The target is a thioredoxin-like fold domain-containing protein from Gammaproteobacteria.

Target sequence: MHAITPLFLAMGWLAAGLLLPGPAAAAETISLSQKPDVVLEHQRMPGNARAQAERRGVIRSVPHLFVYHQDERHSPAFYMNGYRRGFDRQLEMVLGDFRIQRSMAPLQRLLDNAADNNGQTLTPGDLPRRRVVFVLYRSIDCAECDQVTAALDEWLGQRPVFEIVRIEVSVDVELP

Starting minibinder: MTEEEVDELMEKIEKASKKLTPQNEKTIKKILKKIAKKPLPERAKYAELLMELVEFLKEDGIDVELIEDDN

Predicted complex (target, then binder):
Amino acid sequence: MHAITPLFLAMGWLAAGLLLPGPAAAAETISLSQKPDVVLEHQRMPGNARAQAERRGVIRSVPHLFVYHQDERHSPAFYMNGYRRGFDRQLEMVLGDFRIQRSMAPLQRLLDNAADNNGQTLTPGDLPRRRVVFVLYRSIDCAECDQVTAALDEWLGQRPVFEIVRIEVSVDVELP
Amino acid sequence: MTEEEVDELMEKIEKASKKLTPQNEKTIKKILKKIAKKPLPERAKYAELLMELVEFLKEDGIDVELIEDDN
């Protein structure tokens, strides 16, 4: 269980807890893996082409963070290559009163490059209907990825009604 | 921040934006104009955030465009 269950609450508090969104919708992260072909494509690129490919969603290095408005999925509102302290403050502006979009890959492209545990490719329509989608590329032993995750957890924790979809894409793909 | 300090920061932002891509300079100027119409506390808040955005854009060089919403 991701959260401490409401088992600590009195009976009346348990009834109030039933009004909350389901645990899967509120607490769960969608876990995907980068497809091997995408990782190989990145590996084959000369170094001077890799940054542009990463902006198109051909990702192998970590962390990379893409953030989309669900109603503007054709380009991200935010992008970060590597952890940058203070990025969570930027989310306040670009997701709120000054909505922007960046000339980068649509969300569909990122999802097309990844697969779930069953080998299936998700579409944007397969996602829970929320306002914002976070896509974090990471690996299992990545301290810098942990810094991004910790900052996101803190930022989201201060916003209990914030409606998000959280996606993590693993780049820990076995290559032939 | 005082009104004078906010105005000084907004001028600094505009100067810094000249070193960005033409599209990014255009976007930053649009945001500055919108910020200028807000009450002082909001202007101060957004000017600080906008300066940080300029630093992000200097680093990655990726073009941004303002999504037009109700003003």
């Amino acid at each position: 269980m991701h959260a401490i269950t409401p088992l600590f609450l009195a009976m009346g508090w348990l009834a109030a807890g039933l009004l909350l969104p389901g645990p899967a919708a509120a607490a769960e992260t969608i876990s995907l893996s980068q497809k091997p072909d995408v990782v190989l494509e990145h590996q084959r690129m000369p170094g001077n082409a890799r940054a542009q490919a990463e902006r198109r969603g051909v990702i192998r290095s970590v962390p990379h963070l893409f953030v989309y408005h669900q109603d503007e999925r054709h380009s991200p509102a935010f992008y970060m290559n590597g952890y940058r302290r203070g990025f969570d403050r930027q989310l306040e502006m670009v997701l709120g009163d000054f909505r922007i979009q960046r000339s980068m890959a649509p969300l569909q492209r990122l999802l097309d490059n990844a697969a779930d545990n069953n080998g299936q490719t998700l579409t944007p329509g397969d996602l829970p209907r929320r306002r914002v989608v976070f896509v974090l590329y990471r690996s299992i032993d990545c301290a810098e990825c942990d810094q991004v995750t910790a900052a996101l957890d803190e930022w989201l924790g201060q916003r209990p009604v914030f409606e998000i979809v959280r996606i993590e894409v693993s780049v820990d793909v076995e290559l032939p | 921040m005082t009104e004078e300090e906010v105005d000084e920061l907004m001028e600094k932002i505009e100067k810094a934006s000249k070193k960005l891509t033409p599209q990014n300079e255009k976007t930053i100027k649009k945001i500055l104009k919108k910020i200028a119409k807000k009450p002082l506390p909001e202007r101060a808040k957004y000017a600080e955030l906008l300066m940080e955005l300029v630093e992000f854009l200097k680093e990655d060089g990726i073009d941004v465009e303002l999504i037009e919403d109700d003003n």

Every structure and binding outcome here is predicted, not measured.

The Tyr46→Asn/Ile62→Glu design's predicted affinity for the target falls below that of the starting binder, which remains the incumbent. Asn46 still touches target Phe98 but lacks the tyrosine's hydrogen bond to Asp97. Glu62 keeps target Met104 while losing Arg55 and Tyr79, and neighboring binder Asp63 loses its backbone bond to target Ser103. Either mutation could be responsible.

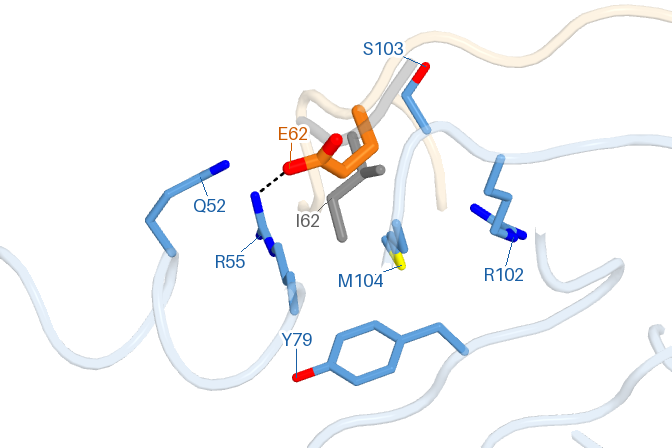
Ile62→Glu, with the old side chain gray, the new one orange, and target residues including Arg55, Tyr79 and Met104 blue. Dashes in these pictures mark polar contacts in a single prediction; the text counts only contacts that most of the models share.

The short version for Leu49→Ala: likely better binding, and the mutation is carried forward. In the binder's third helix, alanine still meets target Arg89, Gln90 and Met93, although a backbone hydrogen bond to Gln90 disappears. Binder Tyr46 now reaches target Met93, and binder Lys38 trades target Phe98 for a salt bridge with Asp97. The smaller side chain may let the helix settle differently.

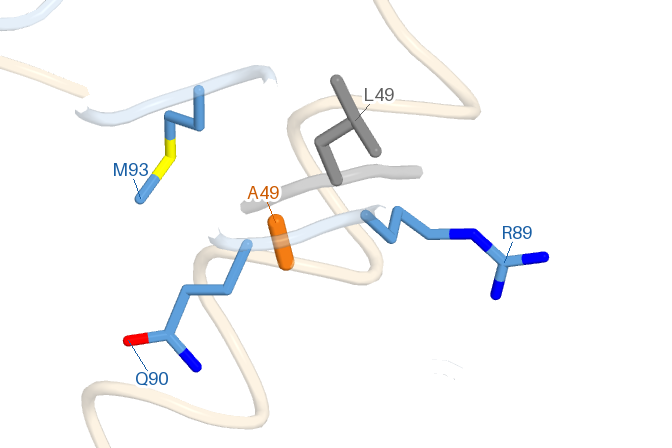
Leu49→Ala beside target Arg89, Gln90 and Met93.

Against the incumbent, Phe56→Trp wins on predicted affinity and is kept. In the incumbent, this third-helix phenylalanine touches only target Tyr79, whereas tryptophan lies against Phe78, Met80, Arg84, Phe87 and Gln90. Its larger ring probably covers this partly aromatic patch more fully. Binder Leu53 also gains contact with target Gln90.

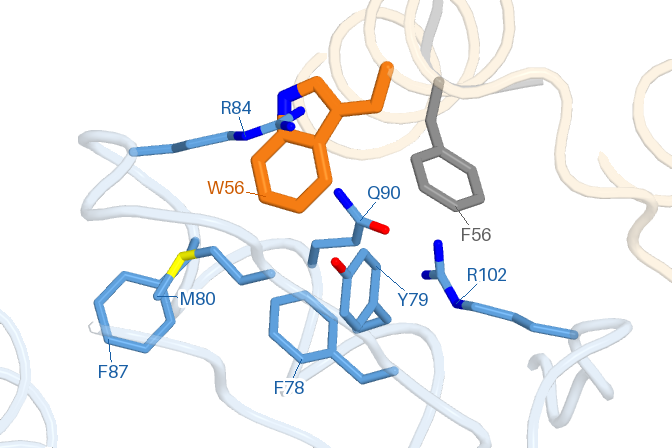
Phe56→Trp among target Phe78, Tyr79, Met80, Arg84, Phe87 and Gln90.

With Glu42→Tyr/Leu53→Asn, modelled binding goes down. Tyr42 removes a negative charge near target Asp97 but finds no lasting partner. Asn53 hydrogen-bonds to target Gln90 while giving up leucine's contact with Met93. The loss of nonpolar surface may outweigh the new bond, though the mutations are not tested separately.

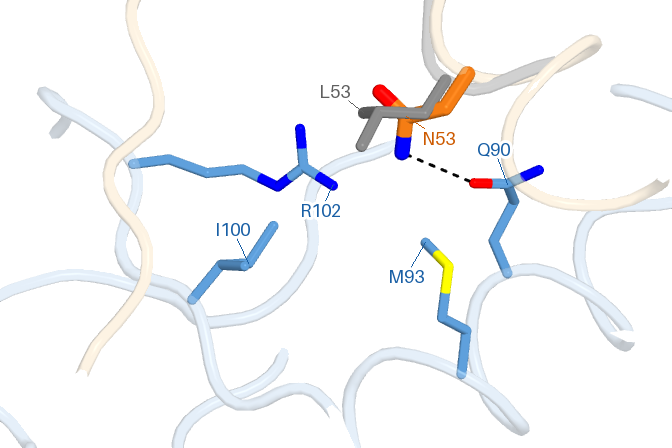
Leu53→Asn with target Gln90, Met93, Ile100 and Arg102.

The Lys38→Phe design's computed affinity is essentially maintained, so the incumbent stands. This binder loop residue exchanges its salt bridge with target Asp97 for packing against Asp97 and Phe98. The gain and loss plausibly offset each other.

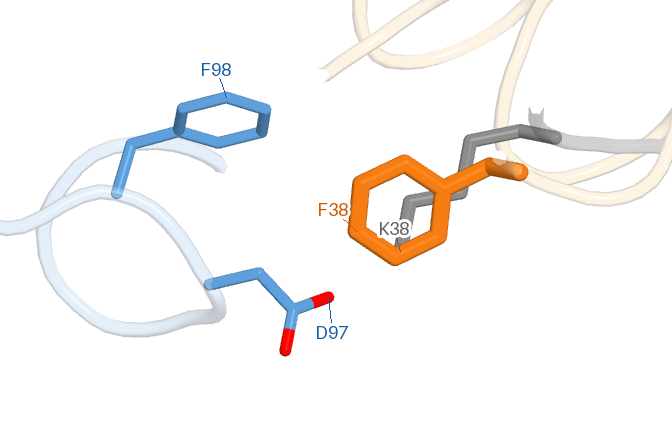
Lys38→Phe beside target Asp97 and Phe98.

For Glu42→Arg, the verdict is likely no change in binding, and the mutation is left behind. Reversing this third-helix charge turns a potential repulsion from target Asp97 into a salt bridge. Such pairs often contribute little when water competes for the charges, which may apply here.

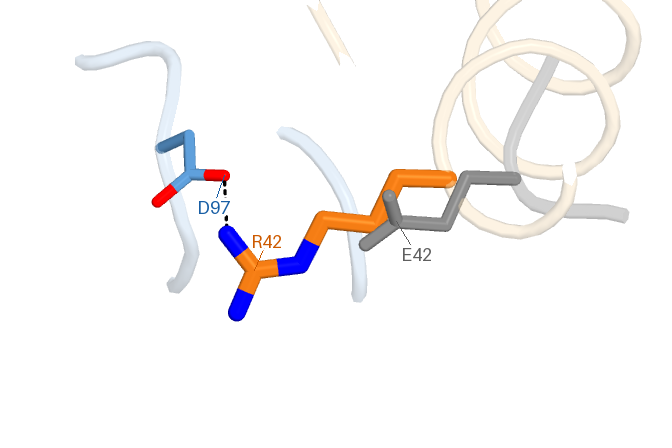
Glu42→Arg near target Asp97.

Against the incumbent, Glu52→Lys loses on predicted affinity. The third-helix glutamate only grazes target Gly86, Arg89 and Gln90, and lysine retains just a light touch on Gln90. A positive charge near Arg89 may unsettle the helix, since binder Leu50 and Leu53 also lose contact with target Met93 and Gln90, respectively.

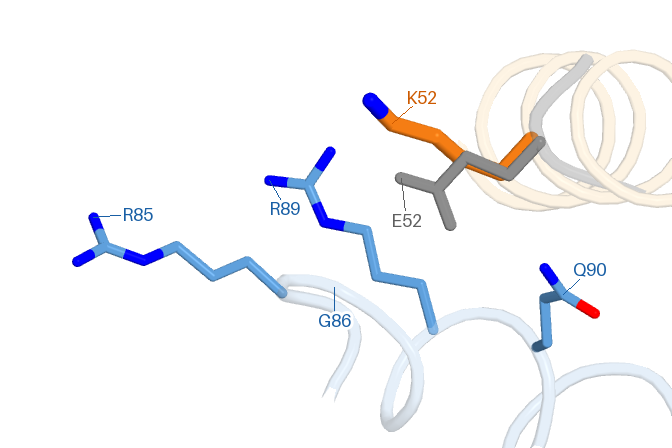
Glu52→Lys with target Arg85, Gly86, Arg89 and Gln90.

With Glu52→Asp/Val64→Leu, expected binding stays put, and neither mutation is kept. Asp52 forms a salt bridge with target Arg89, which the glutamate only skimmed. In the binder's strand, Leu64 rests against target Ile100 and Arg102 as valine did. Both mutations preserve side-chain character, probably explaining the tolerance.

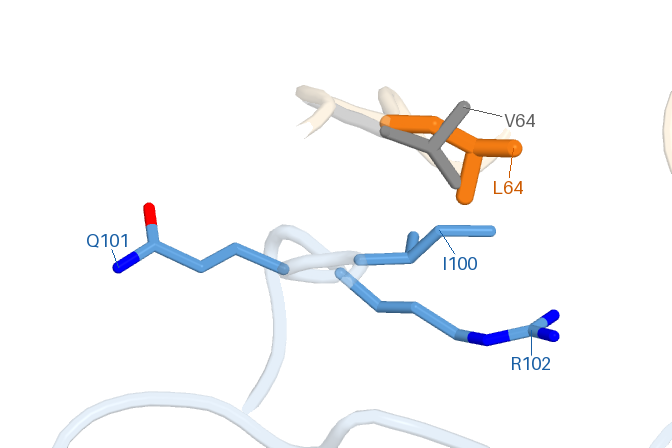
Val64→Leu beside target Ile100, Gln101 and Arg102.

The Leu50→Gln/Leu53→Val design's predicted affinity decreases sharply. Gln50 still touches target Met93, but brings a polar amide to a nonpolar side chain. The shorter Val53 keeps target Gln90 and loses Met93, as does binder Ala49. Together the mutations appear to erode the third helix's hydrophobic face, and valine is also less suited to a helix.

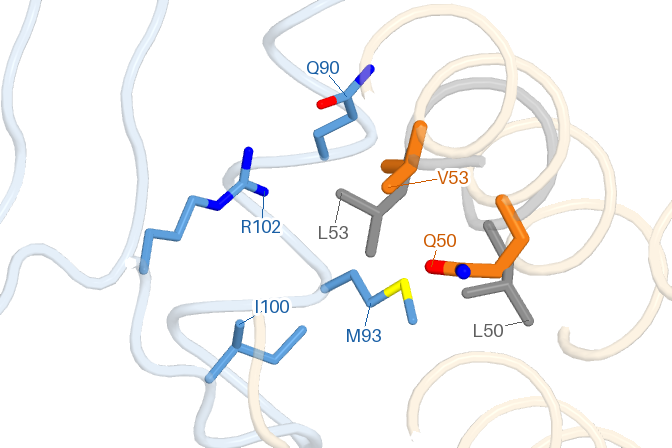
Leu50→Gln/Leu53→Val with target Gln90, Met93, Ile100 and Arg102.

The short version for Glu48→Gln/Leu66→Asn: likely worse binding. Binder position 48 only brushes target Arg89 with either residue. In the strand, Asn66 replaces leucine's contact with target Phe98 by a hydrogen bond to the Arg99 backbone. Lost hydrophobic packing is the more plausible cause, although this design does not isolate it.

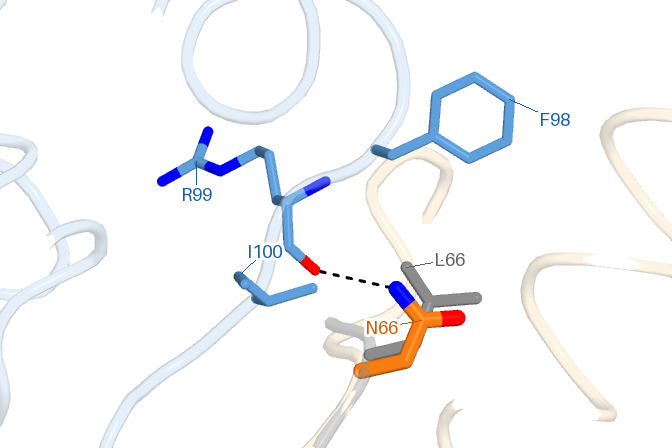
Leu66→Asn beside target Phe98, Arg99 and Ile100.

Against the incumbent, Asp63→Glu/Glu65→Arg wins on computed affinity, and both mutations are carried forward. Before and after, binder loop position 63 and strand position 65 form backbone hydrogen bonds with target Ser103 and Gln101, respectively. No new contact appears, so the contacts do not explain the gain, and neither mutation can take sole credit.

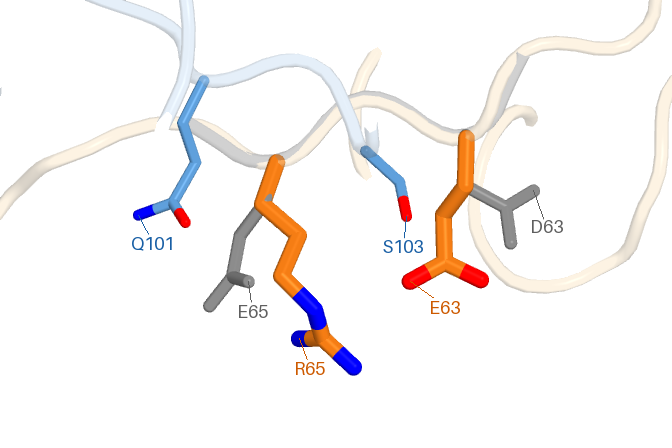
Asp63→Glu/Glu65→Arg alongside target Gln101 and Ser103.

With Glu48→Tyr, modelled binding holds roughly steady, and the incumbent is unchanged. Like the glutamate, the tyrosine makes only glancing contact with target Arg89. A ring at this edge of the interface apparently has little to engage.

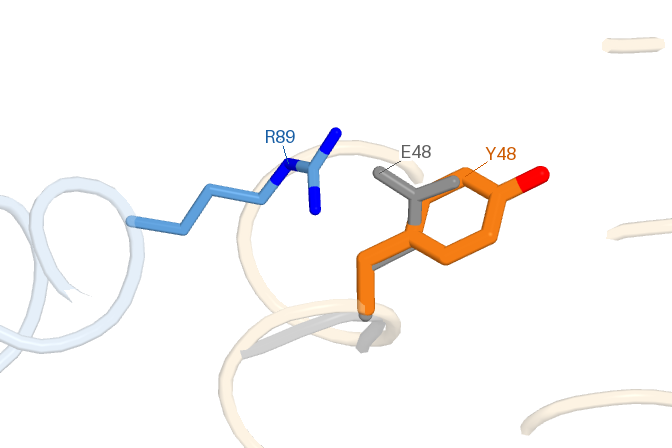
Glu48→Tyr near target Arg89.

The Val64→Gln design's expected affinity drops steeply. Glutamine still lies against target Ile100 and Arg102, but binder Ile67 loses Ile100, and binder Asp60 and Ile62 part from target Arg55. Since leucine was tolerated here in a paired design, polarity seems a likelier problem than size: burying an amide is costly without hydrogen bonds to compensate.

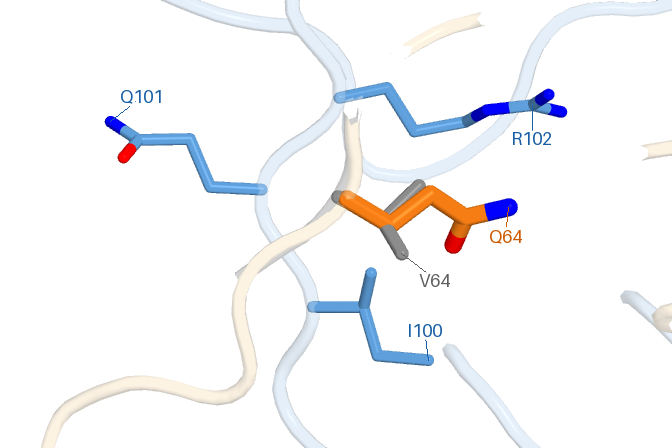
Val64→Gln beside target Ile100, Gln101 and Arg102.

For Lys34→Arg, the verdict is likely no change in binding, so lysine stays. Both side chains reach from the binder's second helix to target Phe98. Arginine adds a hydrogen bond to the backbone of target Asp97, which may do little more than replace a bond to water.

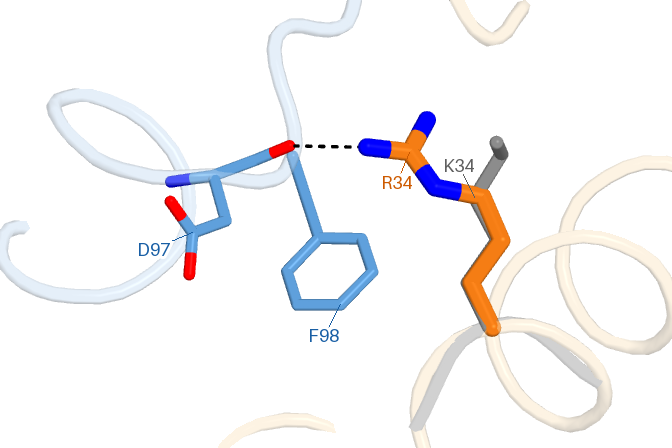
Lys34→Arg with target Asp97 and Phe98.

Against the incumbent, Glu59→Arg ties on predicted affinity and is not adopted. A salt bridge from the end of the third helix to target Arg84 gives way to neighboring positive charges. The contacts would suggest a penalty, so this pairing probably contributes little.

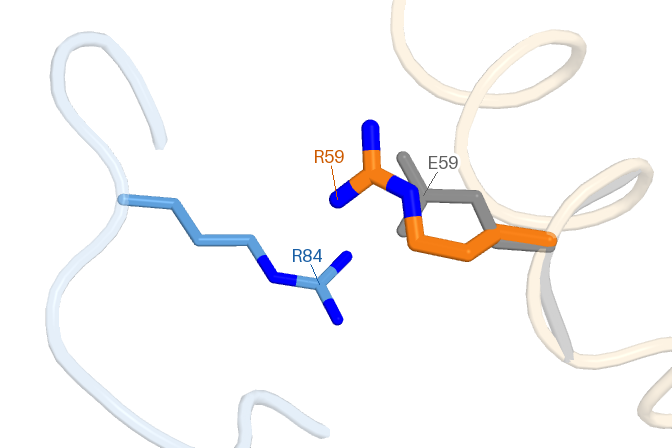
Glu59→Arg near target Arg84.

With Tyr46→Ile/Leu53→Thr, computed binding goes down by a large margin. Tyrosine spans target Met93, Asp97 and Phe98 and hydrogen-bonds to Asp97, whereas isoleucine scarcely reaches Met93. Thr53 replaces leucine's packing against target Gln90 with hydrogen bonding and also touches Phe98. Losing the ring, the leucine or both could account for the decline.

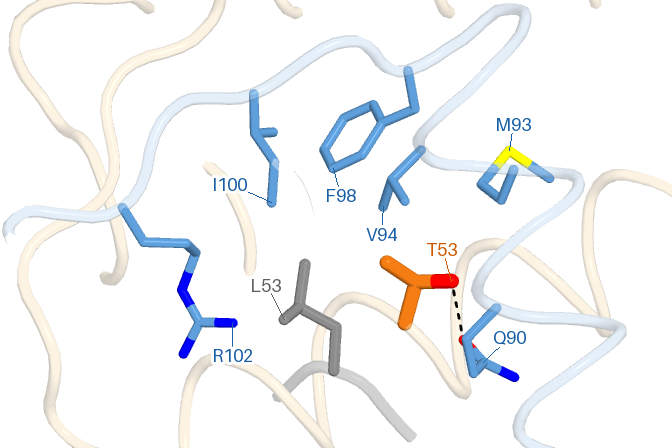
Leu53→Thr among target Gln90, Met93, Val94 and Phe98.

The Tyr46→Trp/Glu48→Arg design's predicted affinity is about maintained, leaving the incumbent in place. Trp46 loses the hydrogen bond to target Asp97 but keeps Met93 and Phe98 and adds Glu92. Arg48 gives up the faint contact with target Arg89. Set beside the asparagine and isoleucine designs, this suggests that an aromatic ring at binder position 46 matters more than the hydroxyl.

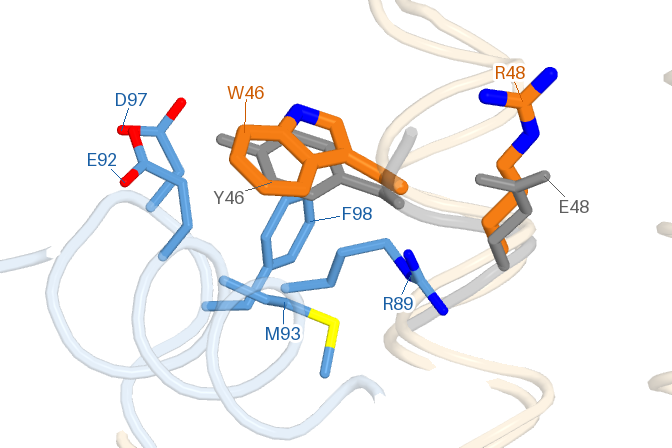
Tyr46→Trp/Glu48→Arg with target Arg89, Glu92, Met93, Asp97 and Phe98.

The short version for Lys45→Tyr: likely no change in binding, and the mutation is not kept. The third-helix lysine hardly meets target Glu92, while tyrosine leans against both Arg89 and Glu92. These charged side chains may offer little reward for being covered by a ring.

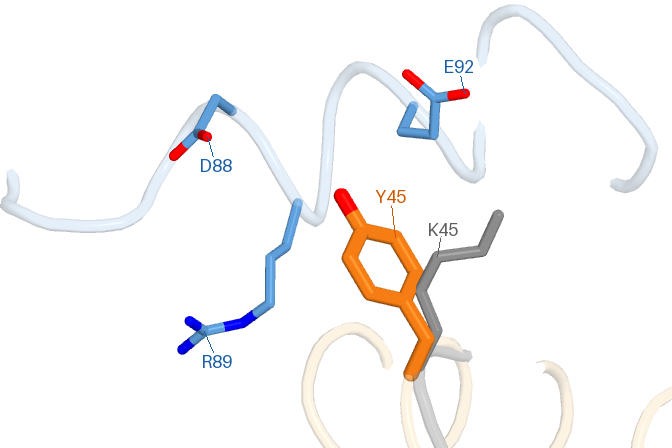
Lys45→Tyr beside target Asp88, Arg89 and Glu92.

The best design overall carries Leu49→Ala/Phe56→Trp/Asp63→Glu/Glu65→Arg. It is predicted to bind far better than the start, and its interface is modelled with confidence.

Final sequence: MTEEEVDELMEKIEKASKKLTPQNEKTIKKILKKIAKKPLPERAKYAEALMELVEWLKEDGIEVRLIEDDN

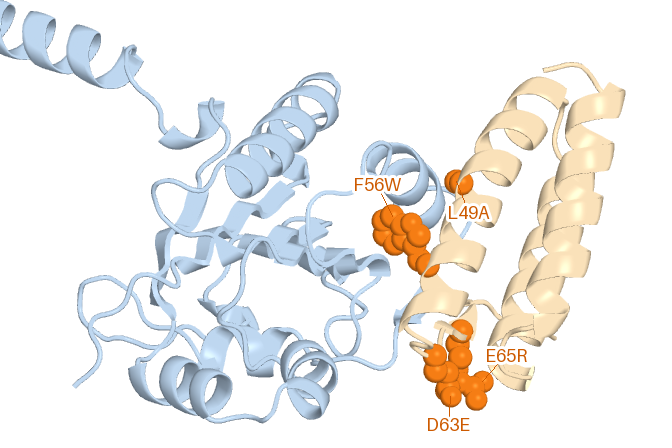
The final complex, with the target pale blue, the binder pale orange, and side chains that differ from the start as orange spheres.

For this target, the predictions favor a largely nonpolar face on the binder's third helix. That means tryptophan at 56 against target Phe78 and Met80, and a small alanine at 49 beside target Arg89 and Met93. Paired mutations also point to an aromatic ring at 46 and leucines at 50 and 53, facing target Gln90, Met93 and Phe98.

Along the binder's strand and flanking loops, the favored designs keep backbone hydrogen bonds to target Arg99, Gln101 and Ser103, with a nonpolar side chain at binder position 64 and probably at 62 and 66. Binder Glu63 and Arg65 are favored as a pair, for reasons the contacts leave open.

The predictions argue against polar replacements at the nonpolar positions, even when they add hydrogen bonds, and against lysine at binder position 52, where an acidic residue suits target Arg89. The substitutions tried at binder positions 34, 38, 42, 45, 48 and 59 make little predicted difference on their own.